# Reworking a nanobody against a polyketide cyclase, one variant at a time

Target, a polyketide cyclase from unclassified Oleiphilus (possibly one domain of a longer protein): MSVNTIKMKQIFNAPVSEVFATLSDHNTFGKICGINMSRVVDGADGANGLGSVREIKIGILPGFEETITEFKPDEFIQYKITKGSPIKNHVGELRFSEEGGATTLDYTIELESKIPLTTSIISKGLEQGISKGLQKYAQSL

Starting binder, a nanobody: QVQLVESGGGLVQAGGSLRLSCAASGSIGDVFLTGWYRQAPGKQRELVAAILSNGFKEYADSVKGRFTLSRDNAKNTVYLQMNSLKPEDTAVYYCNVGVYGSYWGQGTQVTVSS

Here is the predicted structure of the unmutated complex.
Amino acid sequence: MSVNTIKMKQIFNAPVSEVFATLSDHNTFGKICGINMSRVVDGADGANGLGSVREIKIGILPGFEETITEFKPDEFIQYKITKGSPIKNHVGELRFSEEGGATTLDYTIELESKIPLTTSIISKGLEQGISKGLQKYAQSL
Amino acid sequence: QVQLVESGGGLVQAGGSLRLSCAASGSIGDVFLTGWYRQAPGKQRELVAAILSNGFKEYADSVKGRFTLSRDNAKNTVYLQMNSLKPEDTAVYYCNVGVYGSYWGQGTQVTVSS
Repeated sequence: MSVNTIKMKQIFNAPVSEVFATLSDHNTFGKICGINMSRVVDGADGANGLGSVREIKIGILPGFEETITEFKPDEFIQYKITKGSPIKNHVGELRFSEEGGATTLDYTIELESKIPLTTSIISKGLEQGISKGLQKYAQSL
Repeated sequence: QVQLVESGGGLVQAGGSLRLSCAASGSIGDVFLTGWYRQAPGKQRELVAAILSNGFKEYADSVKGRFTLSRDNAKNTVYLQMNSLKPEDTAVYYCNVGVYGSYWGQGTQVTVSS
């Protein structure tokens, strides 16, 4: 019944500037995570930066939108759902740190499903898909 | 406009099998989630099994190993194969296409006699 929290951690053998540039690009991020995602509104200070909007398409419903609500280069990205969705209370946060030329991502997602009794399966499916995508990207470096 | 039709229910003896179908009408593509729910008299509706658009499946603990989901995308149909049925599986079974605004069918009765 309550909000589920997904917590993921991934280490990348690459500088934070490279990992951040890759994961902050909405179209690239969608491909990595296996999510049908595209940028539909450019941000004020960069296409993928603060205030930029991406559309996520699911099945027969109109796509929903996520907006970048905090953007700190090489450090932090926060996004929230801002238009339509079968998911409510959806906040995603990507925290980047660098040590010894390697990057650590701490990625948290809070969500609750509007579909009765499905928050758990949606959380597990999302976590599995995102984690697999991030692991594959990390292995390619 | 989407309509859902559940079918395949009926009366069966304990240990028997049934296959439920959830057919969607209208122009639907991939849906985010399709779920089978059940409601026994006097009880709350519970999720029995669900499949996400990416193929991820989950089953209630009470049916794991006995029930199997499958999907035929060409027919816009999701199936629930129910094996080794028990009297406690007796319920009205509902299909739900898990999208904003949720679509439900009328349900199909499954009765398992001892």

Both chains are numbered sequentially from the first residue shown, so the nanobody positions do not follow an antibody numbering scheme.

The site was largely greasy. On the target, a loop (I115, P116, L117, T118) ran into a helix carrying I121, I122, K124, G125 and Q128, and a second loop contributed L61. In the starting nanobody, F32 and L33 of CDR1 packed on I115 and I122, with L33 also reaching T118. In CDR2, A50, L52, F56 and E58 lay along the helix, and E58 formed a salt bridge with K124. V99 and Y100 of CDR3 packed on L61. From the framework, L47 packed on L117, while Y37 packed on P116 and L117 and its side chain hydrogen-bonded to the backbone of P116. Every structure and every effect on binding described here was computed with a structure prediction model; none was measured in the laboratory.

1. The first variant was F56→T/V99→I. In the parent, here the starting design, F56 in CDR2 packed on I121, K124, G125 and Q128 of the helix, and V99 in CDR3 packed on L61. Predicted outcome: a loss of affinity, so the parent was kept. The model could not place this variant reliably, which leaves no new contacts to read. Threonine is much smaller than phenylalanine and probably could not cover the same stretch of helix, though the share owed to V99→I is unknown.

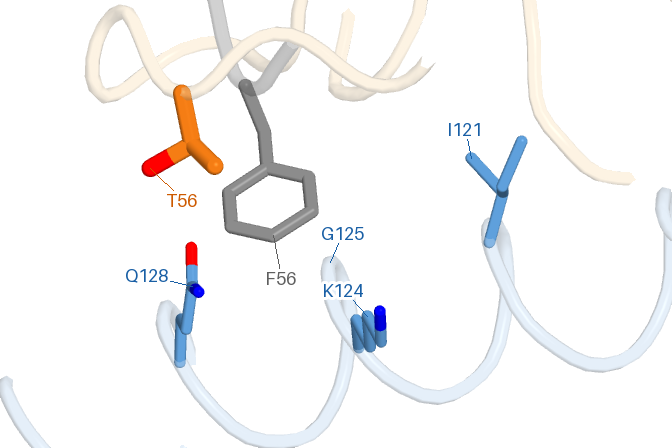
Close-up of F56→T, with the old side chain in gray, the new one in orange and target residues I121, K124, G125 and Q128 in blue. Only one of the repeated predictions is pictured each time, with dashes for its possible hydrogen bonds; the discussion ignores those that don't recur across predictions.

2. Next came E58→D/G98→F. E58, in CDR2, packed on I121 and held the salt bridge with K124; G98, in CDR3, made only slight contact with I115. This variant was predicted to bind the target more avidly than the parent, and it became the new parent. D58 kept both of the old contacts, while F98 packed on P86 and I115. The added aromatic surface against two greasy target residues is a plausible source of the gain, but the two mutations were not tested apart.

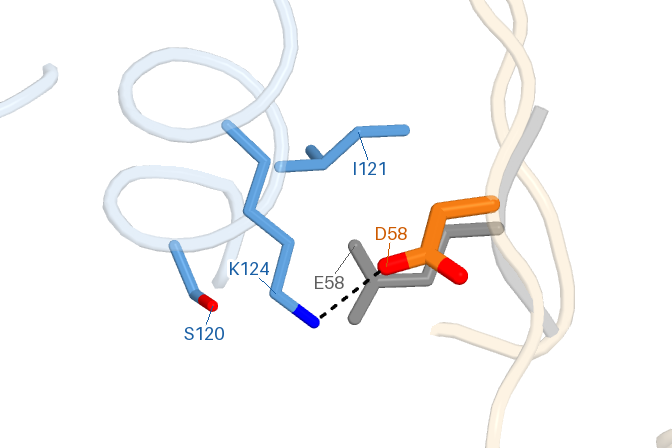
Close-up of E58→D, with target residues S120, I121 and K124.

3. L52→P/Y100→W followed. L52, in the middle of CDR2, packed on I122. Y100, in CDR3, packed on L61 and P62, and its side chain hydrogen-bonded to the backbone of P62 and G63. Compared with the parent, this variant was predicted to reduce affinity sharply, and it was dropped. Its pose was too uncertain to interpret. Tryptophan is larger than tyrosine and proline is rigid, so either may have disturbed its loop; the pair cannot be separated.

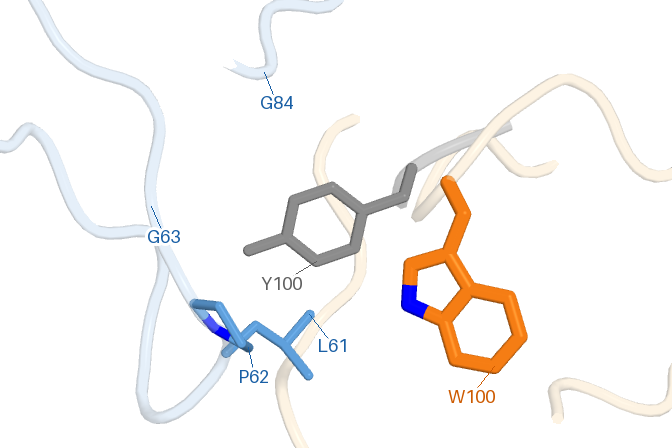
Close-up of Y100→W laid onto the earlier design's pose, with target residues L61, P62, G63 and G84.

4. Y100→R was then tried alone, at the CDR3 position whose tyrosine touched L61 and P62 and hydrogen-bonded to the backbone of P62 and G63. The change improved predicted affinity for the target, and R100 was carried forward. Yet the new side chain only grazed L61 and P62, and the hydrogen bonds were gone. The contacts therefore do not explain the gain.

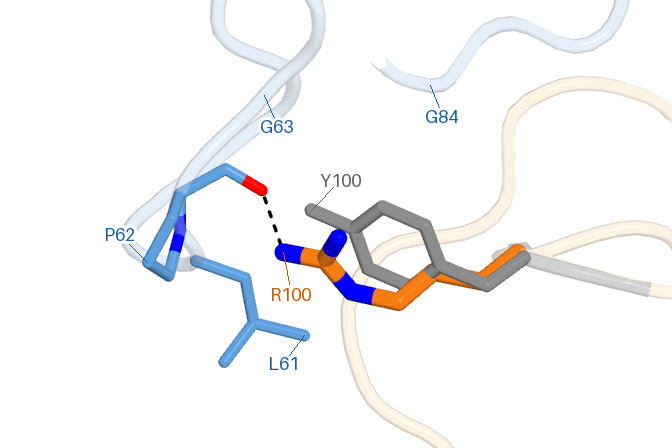
Close-up of Y100→R, with target residues L61, P62, G63 and G84.

5. The next variant was D30→S/F98→L. D30, in CDR1, packed on I58 and G59 of the target's second loop, and F98, in CDR3, packed on P86 and I115. Predicted outcome: a large loss of affinity, leaving the parent unchanged. No dependable pose emerged. Both replacements are smaller than the residues they displaced, so lost packing is a reasonable guess, but this variant alone cannot say which mutation mattered.

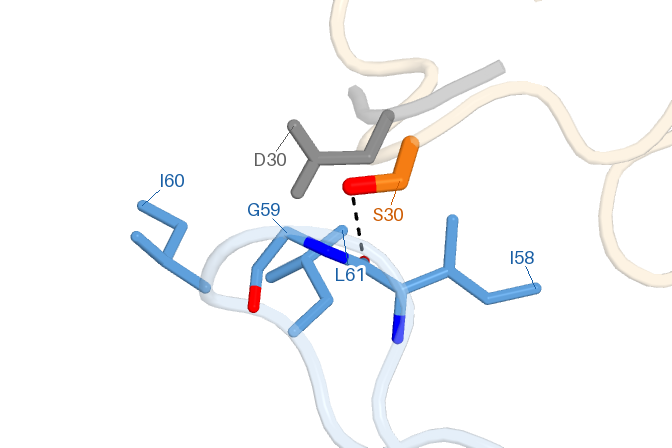
Close-up of D30→S, with target residues I58, G59, I60 and L61.

6. G29→D/L52→M changed CDR1 and CDR2 together. G29 had no steady contact with the target, and L52 packed on I122. The variant was predicted to bind more avidly than the parent, and it took over that role. D29 itself touched I58 and G59 only lightly, while M52 packed on G125 as well as I122. The neighboring D30 now packed on L61, and its side chain hydrogen-bonded to the backbone of G59 and L61. Methionine's longer, flexible side chain may account for the extra reach to G125; how the benefit divided between the two mutations is unknown.

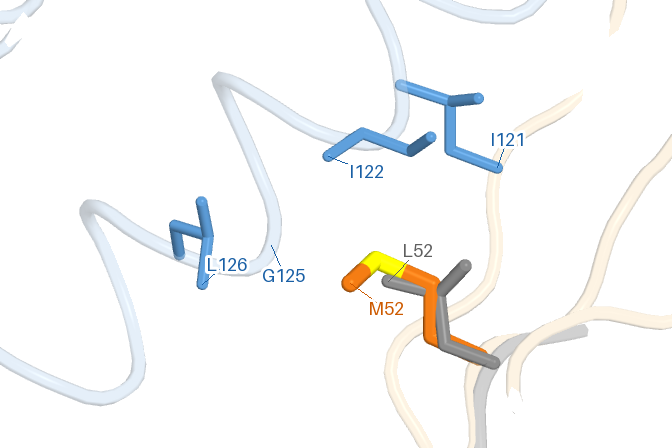
Close-up of L52→M, with target residues I121, I122, G125 and L126.

7. D30→Y/F56→L came next. D30 packed on G59 and L61, with side-chain hydrogen bonds to the backbone of G59, I60 and L61. F56 still lay across I121, K124, G125 and Q128. Compared with the parent, the variant was predicted to reduce affinity greatly, and it was set aside. Y30 packed only on I58, and L56 kept I121 and K124 but lost G125 and Q128. M52 also exchanged G125 for I121. The loss of an acidic side chain's hydrogen bonds and of aromatic surface both fit the result, without showing which weighed more.

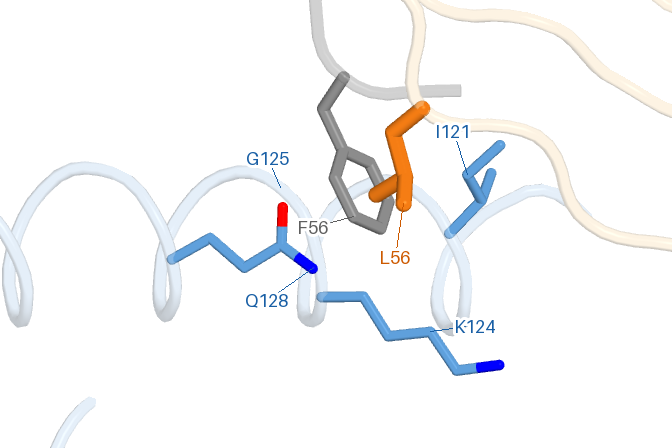
Close-up of F56→L, with target residues I121, K124, G125 and Q128.

8. D30→M/L33→K altered CDR1 twice. D30 had the hydrogen bonds and packing just described, and L33 packed on I115, T118 and I122. The pair weakened predicted affinity by a wide margin, so the parent stayed. The model settled on no trustworthy placement. Lysine would bring a charge into a mostly greasy pocket, a likely penalty, although D30→M may have contributed too.

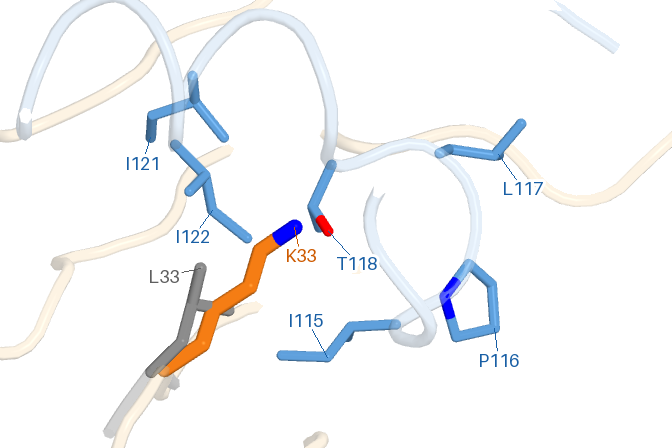
Close-up of L33→K laid onto the earlier design's pose, with target residues I115, P116, L117, T118, I121 and I122.

9. A50→I was a single mutation at the start of CDR2, where the small alanine packed on I121. Predicted outcome: a large loss of affinity, and alanine was retained. The pose was again unreliable. Since isoleucine is just as greasy but bulkier, the likeliest problem is lack of room.

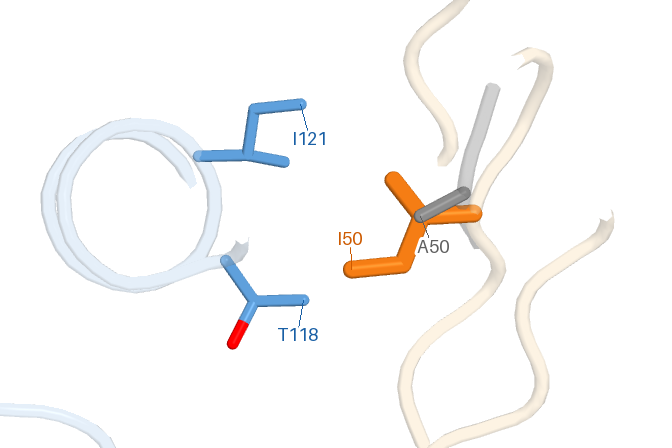
Close-up of A50→I, with target residues T118 and I121.

10. L33→Y/F56→S paired CDR1 with CDR2. L33 packed on I115, T118 and I122; F56 covered I121, K124, G125 and Q128. The variant was predicted to bind far less avidly than the parent, which remained in place. With no confident placement, there are no contacts to compare. Serine is small and polar where phenylalanine had been broad and greasy, which probably hurt; the effect of the larger, more polar tyrosine at 33 cannot be isolated.

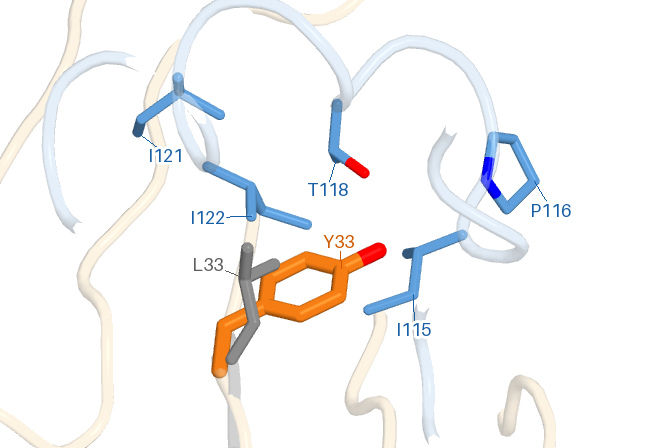
Close-up of L33→Y laid onto the earlier design's pose, with target residues I115, P116, T118, I121 and I122.

11. S53→L/N54→H changed two neighbors in CDR2. S53 lightly touched I58, and the side chain of N54 hydrogen-bonded to the backbone of G125. Compared with the parent, the variant was predicted to reduce affinity severely, and it was not kept. L53 gained nothing beyond the same light touch, and H54 left G125 for a slight contact with G34. In CDR1, D30 lost its hydrogen bonds to I60 and L61 and its packing on L61, though it picked up I58. The lost polar contacts probably explain part of the drop.

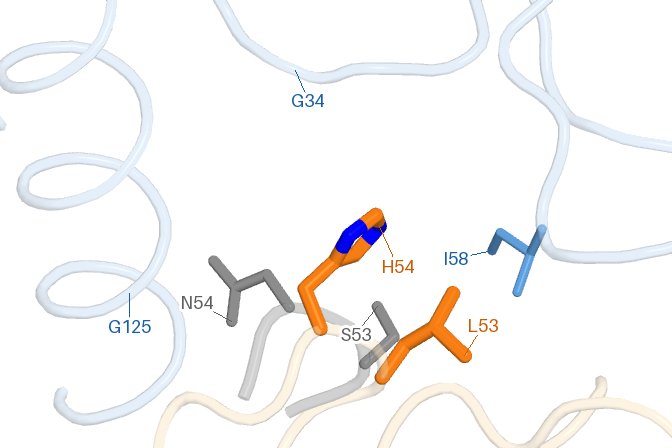
Close-up of S53→L and N54→H, with target residues G34, I58 and G125.

12. F98→L now stood alone, at the CDR3 position packed on P86 and I115. This one substitution weakened predicted affinity greatly, so F98 stayed. L98 still packed on both target residues, but F32 traded I115 for I87, L33 lost I115, and D30 lost its hydrogen bond to L61. Leucine lacks the flat aromatic ring, and the surrounding contacts may have depended on that surface.

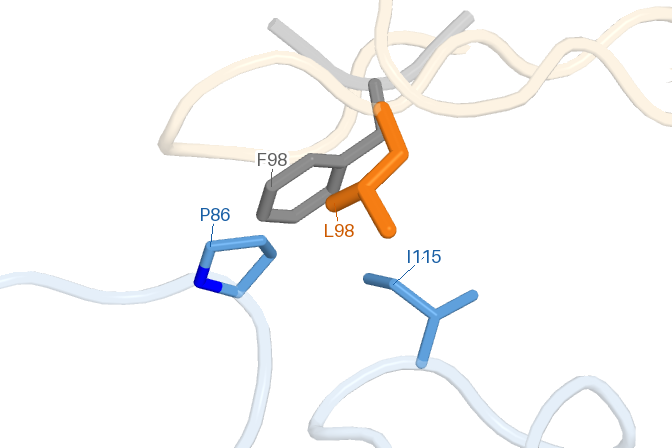
Close-up of F98→L, with target residues P86 and I115.

13. D58→R/R100→K touched CDR2 and CDR3. D58 packed on I121 and formed the salt bridge with K124, while R100 packed on L61. Predicted outcome: a large loss of affinity, with the parent retained. The model gave no firm pose. Arginine at 58 would set one positive charge near another, K124, so repulsion is a sensible inference; the contribution of R100→K remains open.

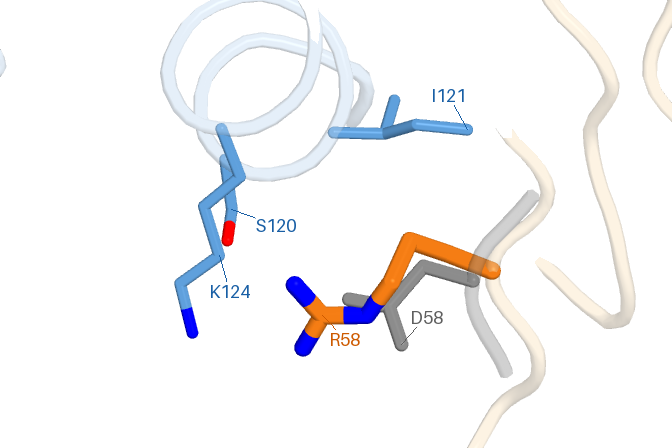
Close-up of D58→R, with target residues S120, I121 and K124.

14. A50→S/F56→L returned to CDR2. A50 packed on I121, and F56 on I121, K124, G125 and Q128. The variant was predicted to bind much less avidly than the parent and went no further. S50 hardly met I121, and L56 again held only I121 and K124. M52 gave up G125 for I121, and D30 lost its hydrogen bonds to G59 and L61. Reduced greasy contact along the helix is the simplest reading, shared between the two mutations.

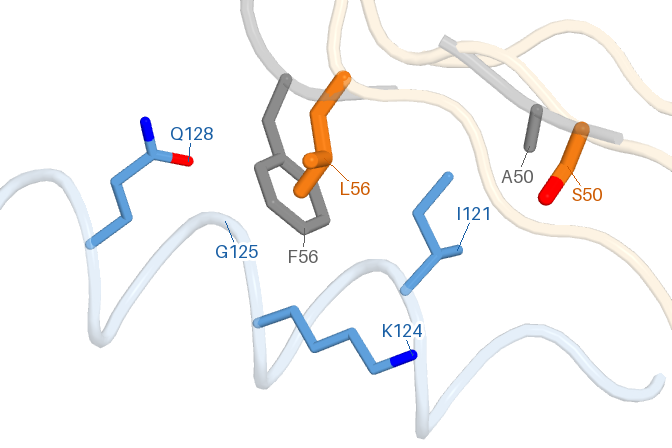
Close-up of A50→S and F56→L, with target residues I121, K124, G125 and Q128.

15. D30→K/V31→P reworked CDR1. D30 packed on G59 and L61, with side-chain hydrogen bonds to the backbone of G59, I60 and L61; V31 lightly touched I58. Compared with the parent, the variant was predicted to enhance affinity, and it was adopted. K30 packed on I58, and P31 kept its slight contact there. D29 gained packing on G59 and I60 and a hydrogen bond to the backbone of I60. An acidic side chain thus still served this loop, from the next position along, which may be why losing D30 was tolerated.

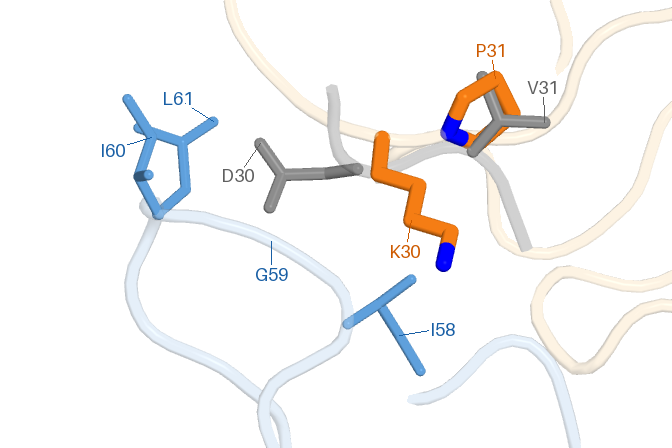
Close-up of D30→K and V31→P, with target residues I58, G59, I60 and L61.

That last variant was the best of the series, with a predicted affinity far above that of the starting design. It carries G29→D, D30→K, V31→P, L52→M, E58→D, G98→F and Y100→R: QVQLVESGGGLVQAGGSLRLSCAASGSIDKPFLTGWYRQAPGKQRELVAAIMSNGFKDYADSVKGRFTLSRDNAKNTVYLQMNSLKPEDTAVYYCNVFVRGSYWGQGTQVTVSS

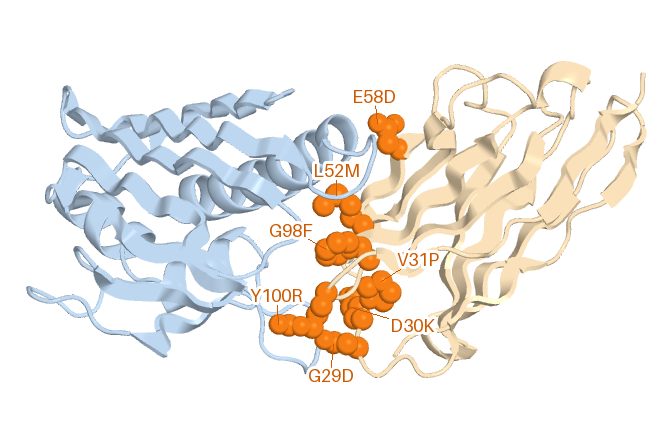
The whole final complex, with the target in pale blue, the binder in pale orange and the side chains that differ from the start shown as orange spheres.

**What this target wants from a binder**

The predictions favor a greasy core with a few well-placed polar contacts. L33 is best left as leucine against I115, T118 and I122: lysine and tyrosine both accompanied large losses, though always with a second mutation. F56 should stay a broad aromatic along the helix, since threonine, serine and leucine all fared worse, again only in pairs. Position 50 needs to be small and greasy; isoleucine failed by itself, and serine failed alongside F56→L. Methionine suits position 52, by the evidence of one paired gain.

Position 98 wants phenylalanine against P86 and I115, and here the evidence is firmer, because leucine alone was costly. Position 58 wants an acid facing K124; avoid a positive charge there. N54, which hydrogen-bonds to G125, is worth keeping. Near the I58–L61 loop, an acid in CDR1 appears useful. D29 fills that role in the final design, with K30 packing on I58, whereas serine, tyrosine and methionine at position 30 all appeared in poor variants that lacked this arrangement or carried another mutation. At position 100 arginine was favored over tyrosine, for reasons the contacts leave unclear.